# Reading substitutions in a minibinder against a Pseudomonas nuclease

The target, from a Pseudomonas ATP-dependent nuclease: MKIRKLKIKNFRGVRKLEWSLPKARIFCPIGKGDSSKSTILDAIRYAFHPQWNLTLSDSDFYQCKIDDSISIEVTIGDLVDDFCSLNKYGYYLRGWDRDALELTDEPDDHLENVLTIRFTVEKDLEPKWVVVCDRSPEGIPFEQADRNTVSVGLIVA

The starting 66-residue minibinder: SPFLSPEEKARIAFALIVEFIEEYIRKNPEEDVKPKWTIDKNGDHWLTINGTRYFVDVYKLTVTEV

Backbone model:
Amino acid sequence: MKIRKLKIKNFRGVRKLEWSLPKARIFCPIGKGDSSKSTILDAIRYAFHPQWNLTLSDSDFYQCKIDDSISIEVTIGDLVDDFCSLNKYGYYLRGWDRDALELTDEPDDHLENVLTIRFTVEKDLEPKWVVVCDRSPEGIPFEQADRNTVSVGLIVA
Amino acid sequence: SPFLSPEEKARIAFALIVEFIEEYIRKNPEEDVKPKWTIDKNGDHWLTINGTRYFVDVYKLTVTEV
Repeated sequence: MKIRKLKIKNFRGVRKLEWSLPKARIFCPIGKGDSSKSTILDAIRYAFHPQWNLTLSDSDFYQCKIDDSISIEVTIGDLVDDFCSLNKYGYYLRGWDRDALELTDEPDDHLENVLTIRFTVEKDLEPKWVVVCDRSPEGIPFEQADRNTVSVGLIVA
Repeated sequence: SPFLSPEEKARIAFALIVEFIEEYIRKNPEEDVKPKWTIDKNGDHWLTINGTRYFVDVYKLTVTEV
């Protein structure tokens, strides 16, 4: 599984970032300590962390404004077949144009199948993980086992 | 190394671009940052932020405005 698009809102020094990544095979090192100093790498790590082992505090919010929720959206492609099942996340599939770097909310036979994971933290400091699309913006829970599956797949170069 | 594979270039470019975007955000904290990372037909890496284009040099380890 690979990252296609990253959106970060109100996280540390980042007010709003929307980054589209190329088709190429990208290694994302979300493991060890060198990545702990990067806000972008931490955002990816938090979006797929199977357990919360870091303390969230007011300093993780942009300008310490806890009323402005943290939002991290990661759009992933090169999906495992299990994620595309209607019993899991199949109703949330979106289309990714690898050439235009554009996301459409409907899957299409000529586009890559992708899913968007939203990680949010509100002022109660309770993280939430959902699979979302524009058709269903409230989403459904992104299960802990599936977060672990993506985390392992992103570490592999 | 004088010759890098496409995969090696992408790994180096990713690290350079992440560092560049984070520095850009520090210098422009109120800006909506919408970077676009592209790879051309020659395998060269490019970054665009708000209409400004940057060449990502995986051999010199630089990101420079064009």

The site centres on a target strand running from Lys16 to Leu21, its flanking loops, and the start of a helix at Thr39, Ile40 and Leu41. Target Tyr62, Ala100 and Leu101 lie at the margins. The binder meets this surface with its first helix, the following loop and its first strand.

All structures and binding effects here are computed predictions, and none is an experimental measurement. Each mutant is made from, and compared with, the best design so far, called the incumbent. Substitutions always refer to the binder.

## Ile17Ala, Glu30Arg and Asp32Leu

What outcome would you predict for complex formation when Ile17Ala, Glu30Arg and Asp32Leu are combined? It is predicted to be disfavoured, so the starting design remains the incumbent.

In the binder's loop, Glu30 pairs with target Arg15 and hydrogen-bonds to Tyr62, while Asp32 forms salt bridges with target Arg15 and Lys16. Arginine at 30 finds no lasting partner, and leucine at 32 merely rests against Lys16. In the helix, Ala17 still touches target Trp19. Stripping two acids from beside a basic patch is a plausible cause, though the three effects cannot be separated.

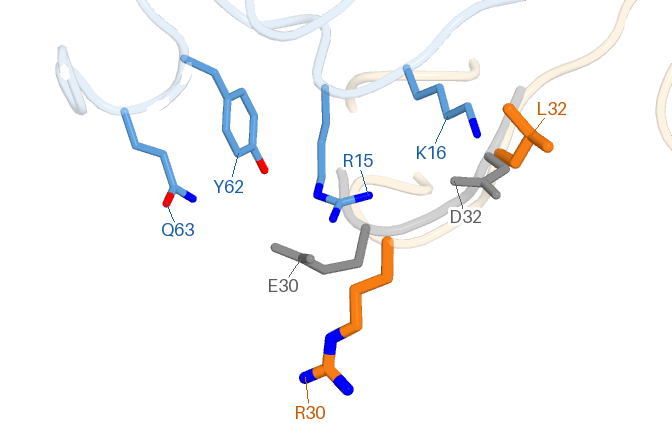
Glu30Arg and Asp32Leu are shown with old side chains in gray, new ones in orange, and target Arg15, Lys16 and Tyr62 in blue. The close-ups each come from a single predicted structure, whose polar contacts are dashed; the text counts only contacts that most of the models share.

## Val18Arg

Might the Val18Arg mutant be expected to bind the target more poorly? No, predicted binding is similar, and valine stays.

This helix position packs against target Trp19 and Ile40. Arginine gives up Trp19, but lies along Ile40 and Leu41 and hydrogen-bonds to Ser38. Its long carbon stem and polar tip may together make up for the lost contact.

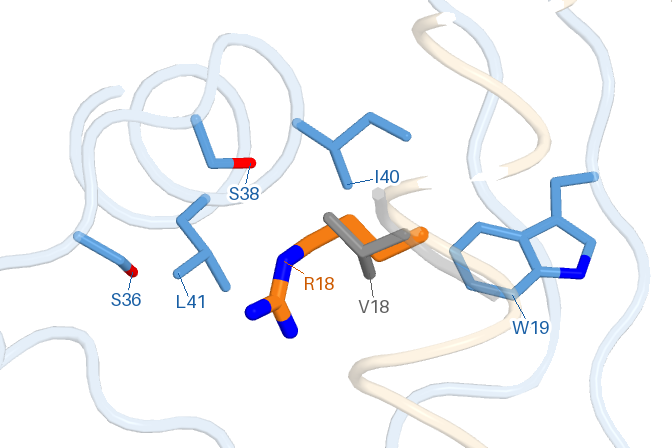
Val18Arg is shown with target Trp19, Ser38, Ile40 and Leu41.

## Pro29Gln

What is your verdict on Pro29Gln: a help, a hindrance, or neither for binding? Neither, by prediction, so it is not kept.

The backbone hydrogen bond from this loop residue to target Tyr62 disappears. Binder Glu30 also lets go of target Arg15, and binder Ile25 of target Val14. However, binder Glu31 now touches target Arg15 and makes a backbone bond with Lys16, suggesting that the loop can trade one set of contacts for another.

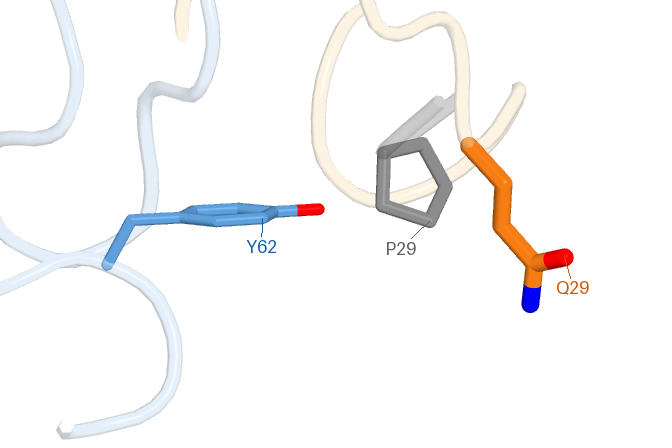
Pro29Gln is shown with target Tyr62.

## Trp37Ile

Would the Trp37Ile mutant bind less well than the incumbent? Yes, it is predicted to bind less well, and is discarded.

From the binder's strand, tryptophan spreads across target Trp19, Leu21, Pro22 and Ile26. Isoleucine reaches only Trp19 and Pro22. Binder Ile39 also loses target Pro22, and binder Pro29 its bond to target Tyr62. A compact, branched side chain seems unable to cover this broad hydrophobic patch.

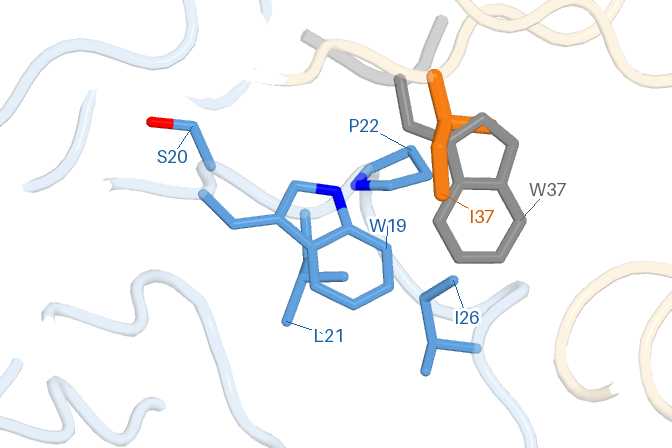
Trp37Ile is shown with target Trp19, Leu21, Pro22 and Ile26.

## Ile17Val, Glu22Tyr and Glu30Met

How would Ile17Val, Glu22Tyr and Glu30Met together affect complex formation? It is predicted to be disfavoured, and none is retained.

Binder Glu22, in the helix, hydrogen-bonds to target Ser38 and to the backbone of Thr39 and Ile40. An acid suits this spot because a helix begins with unpaired backbone NH groups. Tyrosine replaces these bonds with packing on target Val14 and Thr39. Met30 loses the links to target Tyr62 and the charge of Arg15, while Val17 still meets target Trp19. Binder Val33 also loses its backbone bond to target Lys16. The missing polar contacts may explain the decline, but no single substitution can be blamed.

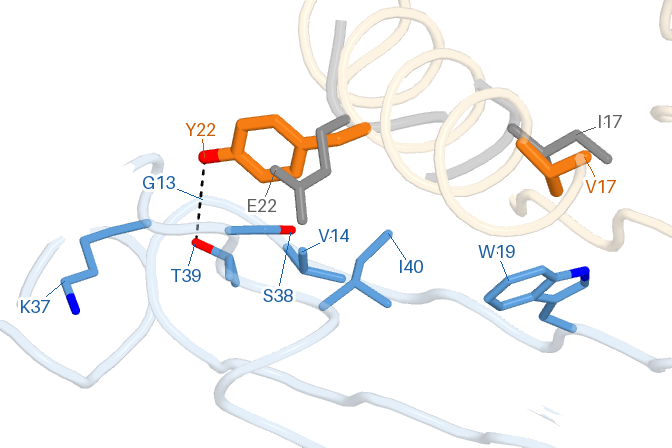
Glu22Tyr and Ile17Val are shown with target Val14, Trp19, Ser38, Thr39 and Ile40.

## Asp32Glu

Might Asp32Glu be expected to weaken binding? No, it should bind about as well in the model, and aspartate stays.

The longer loop acid keeps the salt bridge to target Lys16, loses the one to Arg15 and approaches the like-charged Glu18. The exact pairing appears to be flexible.

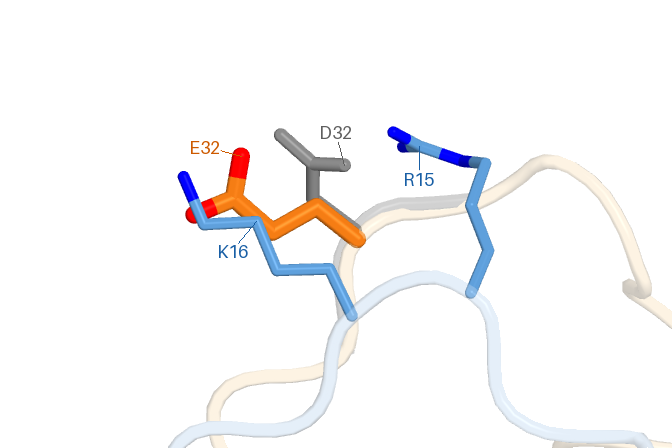
Asp32Glu is shown with target Arg15 and Lys16.

## Lys36His

Is Lys36His a help, a hindrance, or neither for binding? Neither, according to the prediction, and the incumbent stands.

Lysine at this strand position only grazes target Ser20, Ala100 and Leu101, and histidine grazes just Leu101, so there seems little to lose. The salt bridge from binder Glu30 to target Arg15 also goes, without evident cost.

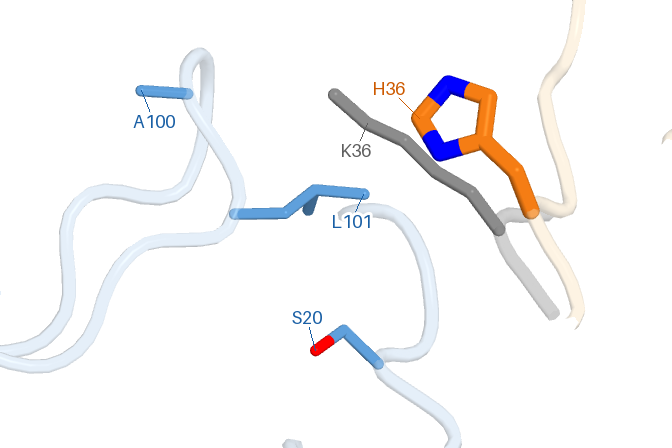
Lys36His is shown with target Ser20, Ala100 and Leu101.

## Glu22Asp

Would the Glu22Asp mutant bind less well than the incumbent? No, it is predicted to bind about as well, and is not adopted.

Although shorter, aspartate still hydrogen-bonds to target Ser38 and the backbone of Thr39 and Ile40. A few contacts shift elsewhere, but the acid's grip on the start of the target helix survives, which probably accounts for the tolerance.

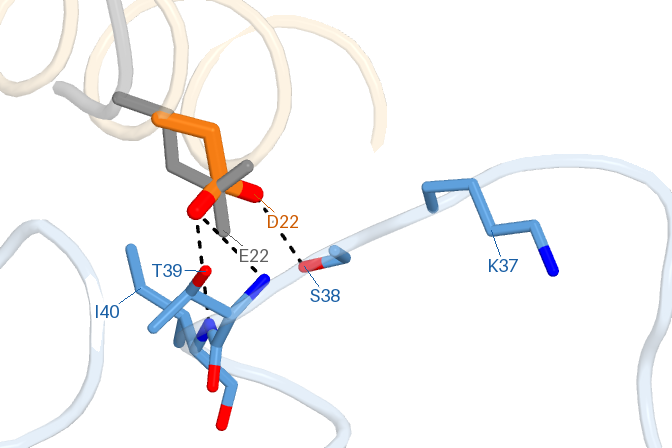
Glu22Asp is shown with target Ser38, Thr39 and Ile40.

## Glu31Asn

What does Glu31Asn do to complex formation? It is predicted to leave it essentially unaffected, so glutamate remains.

Both side chains at this loop position only brush target Arg15 and Lys16. Neighbouring binder Glu30 again loses its salt bridge, while binder Glu7 gains contact with target Phe27. An acid near a basic patch need not be contributing much.

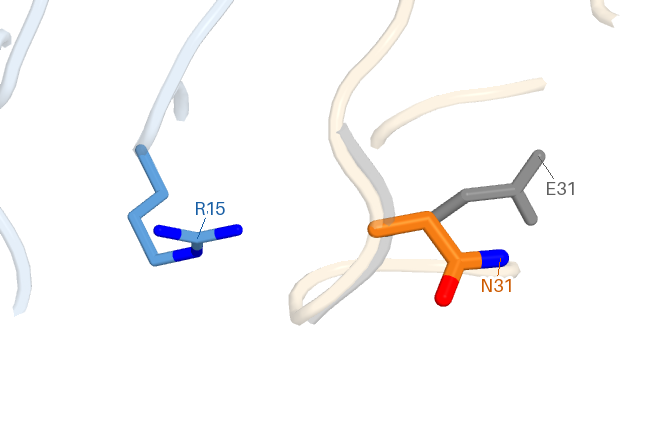
Glu31Asn is shown with target Arg15.

## Lys36Arg, Trp37Tyr and Glu65Lys

Might a mutant with Lys36Arg, Trp37Tyr and Glu65Lys be expected to bind more poorly? No, it is predicted to bind better, and becomes the incumbent with all three.

Arg36 turns a glancing contact into packing on target Leu101 and a hydrogen bond to the backbone of Ala100. Tyr37 covers the same four hydrophobic target residues as tryptophan and adds a backbone bond with Ser20. Position 65, on the binder's fourth strand, has no lasting target contact either way. The gain comes despite the binder's loop losing its bonds to target Tyr62 and one salt bridge to Arg15. Closer strand pairing may be responsible, but the credit belongs to the set.

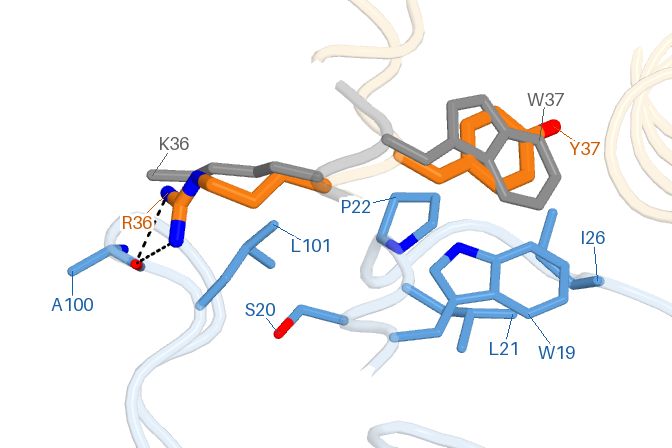
Trp37Tyr and Lys36Arg are shown with target Trp19, Ser20, Leu21, Pro22, Ile26, Ala100 and Leu101.

## Glu22Val, Ile25Asn and Asp32Glu

What is your verdict on Glu22Val, Ile25Asn and Asp32Glu together: help, hindrance, or neither? They are a severe hindrance to predicted binding, and are rejected.

The model cannot place this mutant reliably, so only the old contacts can guide us. Valine has no side-chain group to accept Glu22's hydrogen bonds at the target helix. Asparagine puts a polar group where Ile25, in the binder's helix, packs on target Val14 and Leu17. Since Asp32Glu was tolerated alone on the starting design, suspicion falls on the other two.

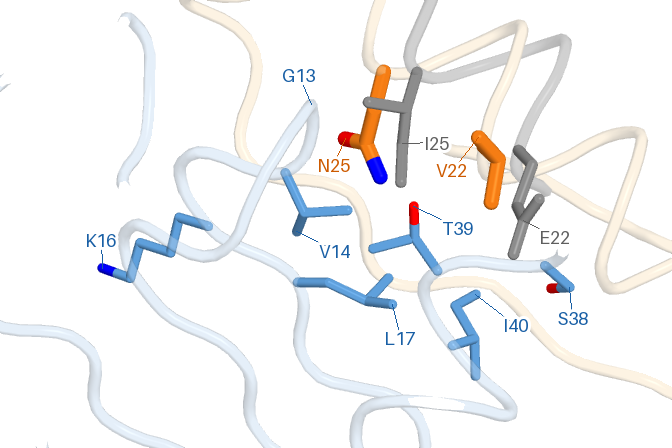
Glu22Val and Ile25Asn are shown with target Val14, Leu17, Ser38, Thr39 and Ile40.

## Pro35Ala

Would the Pro35Ala mutant bind less well than the incumbent? No, it is predicted to bind better, and takes over as the incumbent.

Proline in the binder's strand packs on target Leu17 and Trp19 and makes a backbone bond with Ser20, but it has no NH to donate. Alanine supplies one and gains a backbone bond with target Glu18, keeping Ser20 and Trp19 while giving up Leu17. Elsewhere, binder Pro29 regains target Tyr62, and binder Asp32 loses its salt bridge to target Lys16. Filling the gap in the hydrogen bonds between the two strands is the likely benefit.

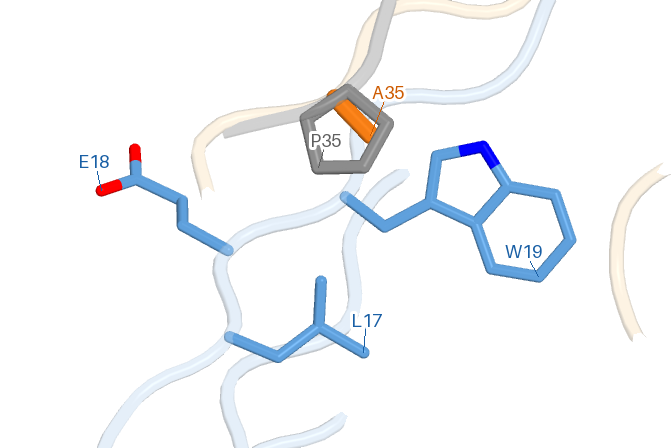
Pro35Ala is shown with target Leu17, Glu18 and Trp19.

## Arg36Val

What would you predict for complex formation with Arg36Val? It is predicted to be about the same, and arginine stays.

Valine loses the hydrogen bond to target Ala100 and only skims Trp19, Ser20 and Leu101. Arginine's contacts therefore look dispensable, although valine's preference for strands could be offsetting their loss.

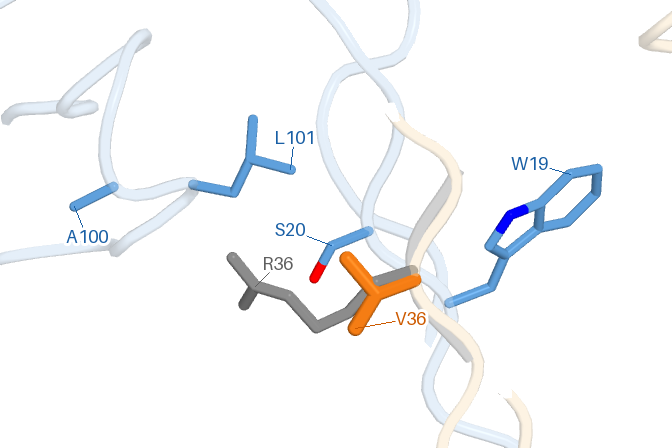
Arg36Val is shown with target Trp19, Ser20, Ala100 and Leu101.

## Lys34Asn

Might Lys34Asn be expected to make binding poorer? No, similar binding is predicted, and the incumbent is unchanged.

This strand residue makes only slight contact with target Glu18, whether lysine or asparagine. With no steady salt bridge to break, removing the charge apparently costs little.

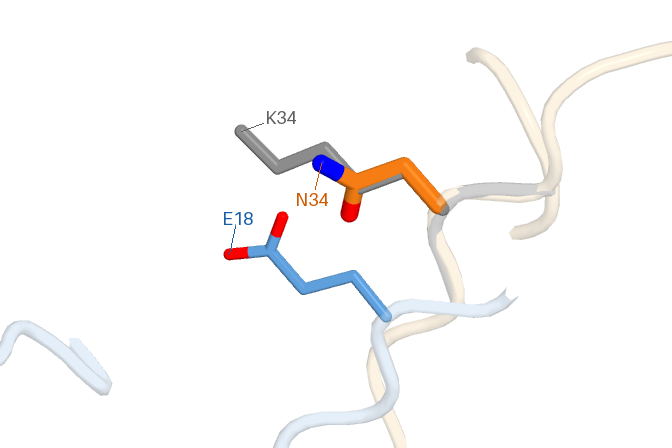
Lys34Asn is shown with target Glu18.

## Glu22Asp on the Ala35 design

Does Glu22Asp help, hinder, or do neither in this newer background? Neither, the prediction says, so glutamate is kept.

Aspartate packs less against target Thr39 but preserves the hydrogen bonds to Ser38 and the backbone of Thr39 and Ile40. In both backgrounds, the carboxylate seems to matter more than the length of its stem.

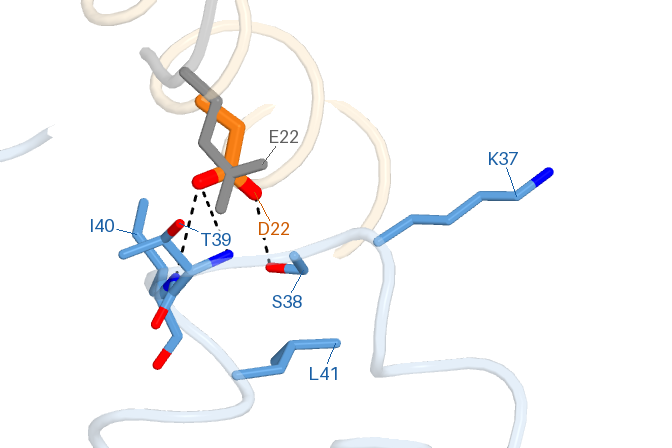
Glu22Asp is shown with target Ser38, Thr39, Ile40 and Leu41.

## Tyr37Trp

Would the Tyr37Trp mutant bind less well than the incumbent? No, about as well by prediction, and tyrosine stays.

Tyrosine now covers target Trp19, Pro22 and Ile26, and tryptophan adds Leu21. Both make the backbone bond with target Ser20, so that bond is not special to tyrosine. Either ring appears sufficient.

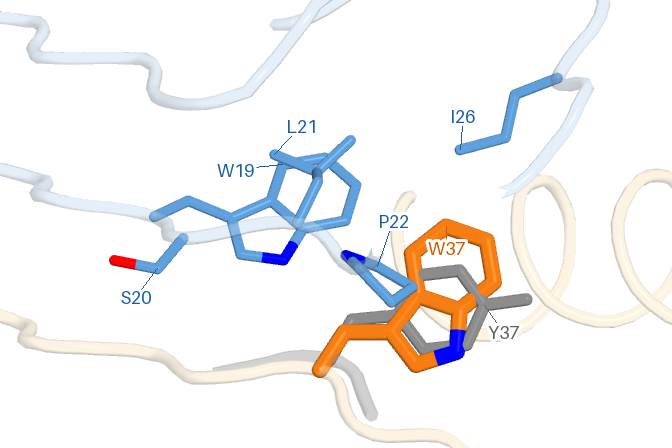
Tyr37Trp is shown with target Trp19, Ser20, Leu21, Pro22 and Ile26.

## Tyr37Leu

How does Tyr37Leu affect complex formation? It is predicted to be disfavoured, and leucine is dropped.

The backbone bond with target Ser20 survives, but the side chain loses Trp19 and Ile26 and touches only Pro22. Binder Phe14 picks up target Phe27, which is evidently not enough. Like isoleucine, leucine falls short of Ile26, suggesting that this patch needs the reach of an aromatic ring.

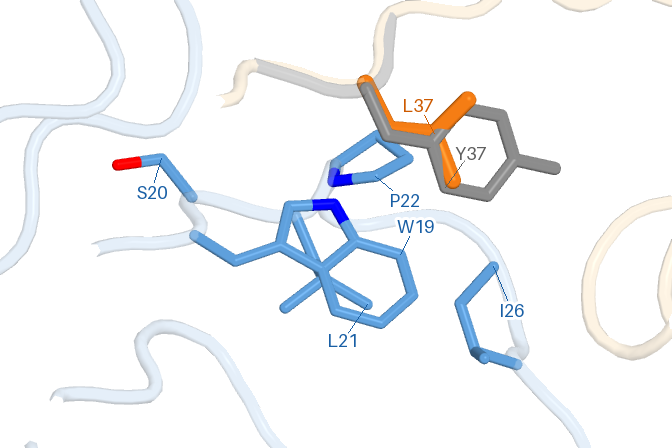
Tyr37Leu is shown with target Trp19, Ser20, Pro22 and Ile26.

## Phe14Ile, Glu22Leu and Asp32Asn

Might Phe14Ile, Glu22Leu and Asp32Asn together be expected to weaken binding? Yes, poorer binding is predicted, and the incumbent stands.

From the binder's helix, Phe14 nestles among target Trp19, Leu21, Ile26, Cys28 and Leu41, whereas isoleucine reaches only Ile26. Leu22 touches target Ser38 and Ile40 but cannot supply the acid's hydrogen bonds. Asn32 exchanges a salt bridge with target Arg15 for a hydrogen bond, and binder Tyr37 slips off target Trp19. The underfilled pocket and the uncapped helix are both plausible causes.

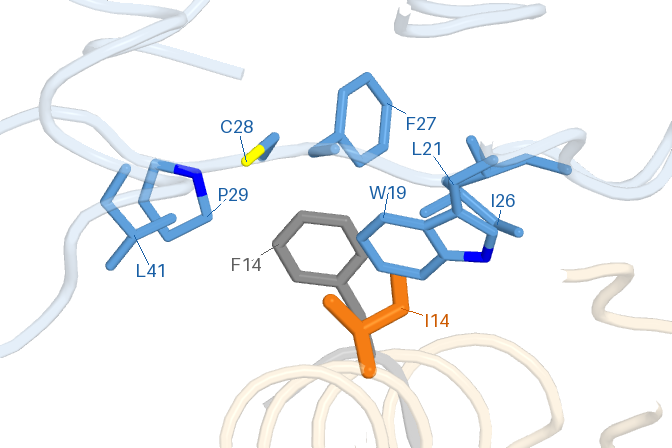
Phe14Ile is shown with target Trp19, Leu21, Ile26, Cys28 and Leu41.

## Arg11Lys, Glu31Asp and Lys34Arg

Are Arg11Lys, Glu31Asp and Lys34Arg a help, a hindrance, or neither? Neither, for predicted binding, so none is carried forward.

Arg34 gains a salt bridge with target Glu18. In the helix, Arg11 has no lasting contact, and its replacement sits near the like-charged target Lys32. Asp31 remains at the fringe of target Arg15 and Lys16. These charge effects may cancel, or each may simply be small.

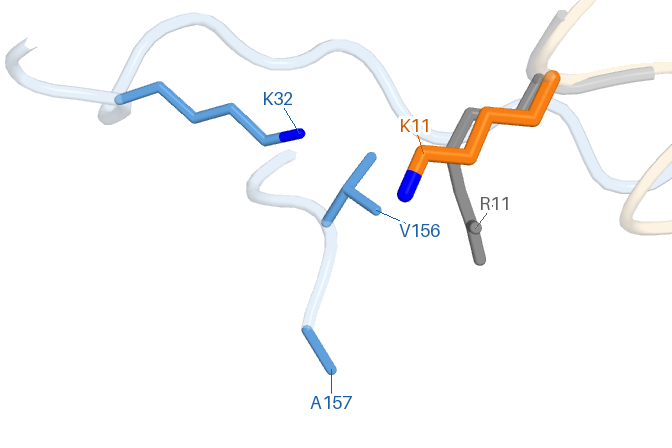
Arg11Lys is shown with target Lys32, Val156 and Ala157.

## The resulting design

The best design overall carries Pro35Ala, Lys36Arg, Trp37Tyr and Glu65Lys. It is predicted to bind far better than the starting design, with a confidently modelled interface.

Its sequence: SPFLSPEEKARIAFALIVEFIEEYIRKNPEEDVKARYTIDKNGDHWLTINGTRYFVDVYKLTVTKV

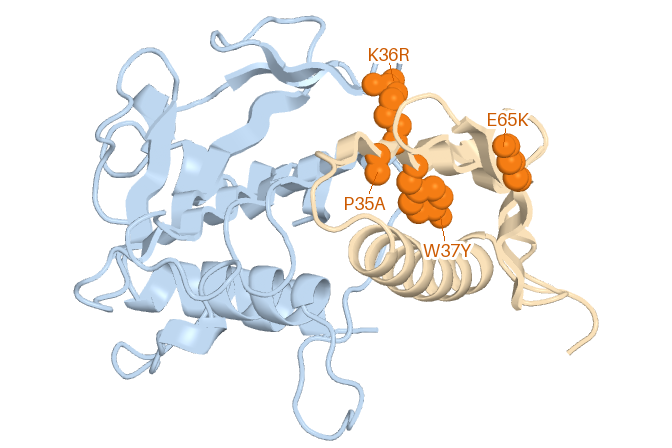
The whole final complex is shown with the target in pale blue, the binder in pale orange and the substituted side chains as orange spheres.

## What this target wants from a binder

The predictions favour a binder strand paired with the target's strand, through backbone bonds from binder positions 33, 35 and 37 to target Lys16, Glu18 and Ser20. Alanine at 35 is preferred to proline, probably for its free NH. Position 37 does best with tyrosine or tryptophan, and the aliphatic leucine and isoleucine are worth avoiding there.

On the binder's helix, the predictions favour keeping Phe14 in its hydrophobic pocket, Ile25 against target Val14, and glutamate or aspartate at 22 to cap the target helix. Every mutant that removes this acid or replaces Phe14 or Ile25 fares worse, although always alongside other substitutions. Binder Ile17 and Ile21 complete the packing around target Trp19, but neither is tested alone.

Binder positions 18, 29, 31, 34 and 36 tolerate the replacements tried. An acid at 30 or 32 suits the target's Arg15 and Lys16, and losing both is best avoided, yet individual salt bridges come and go with little predicted effect. Backbone pairing, aromatic coverage and the helix-capping acid appear to deserve priority.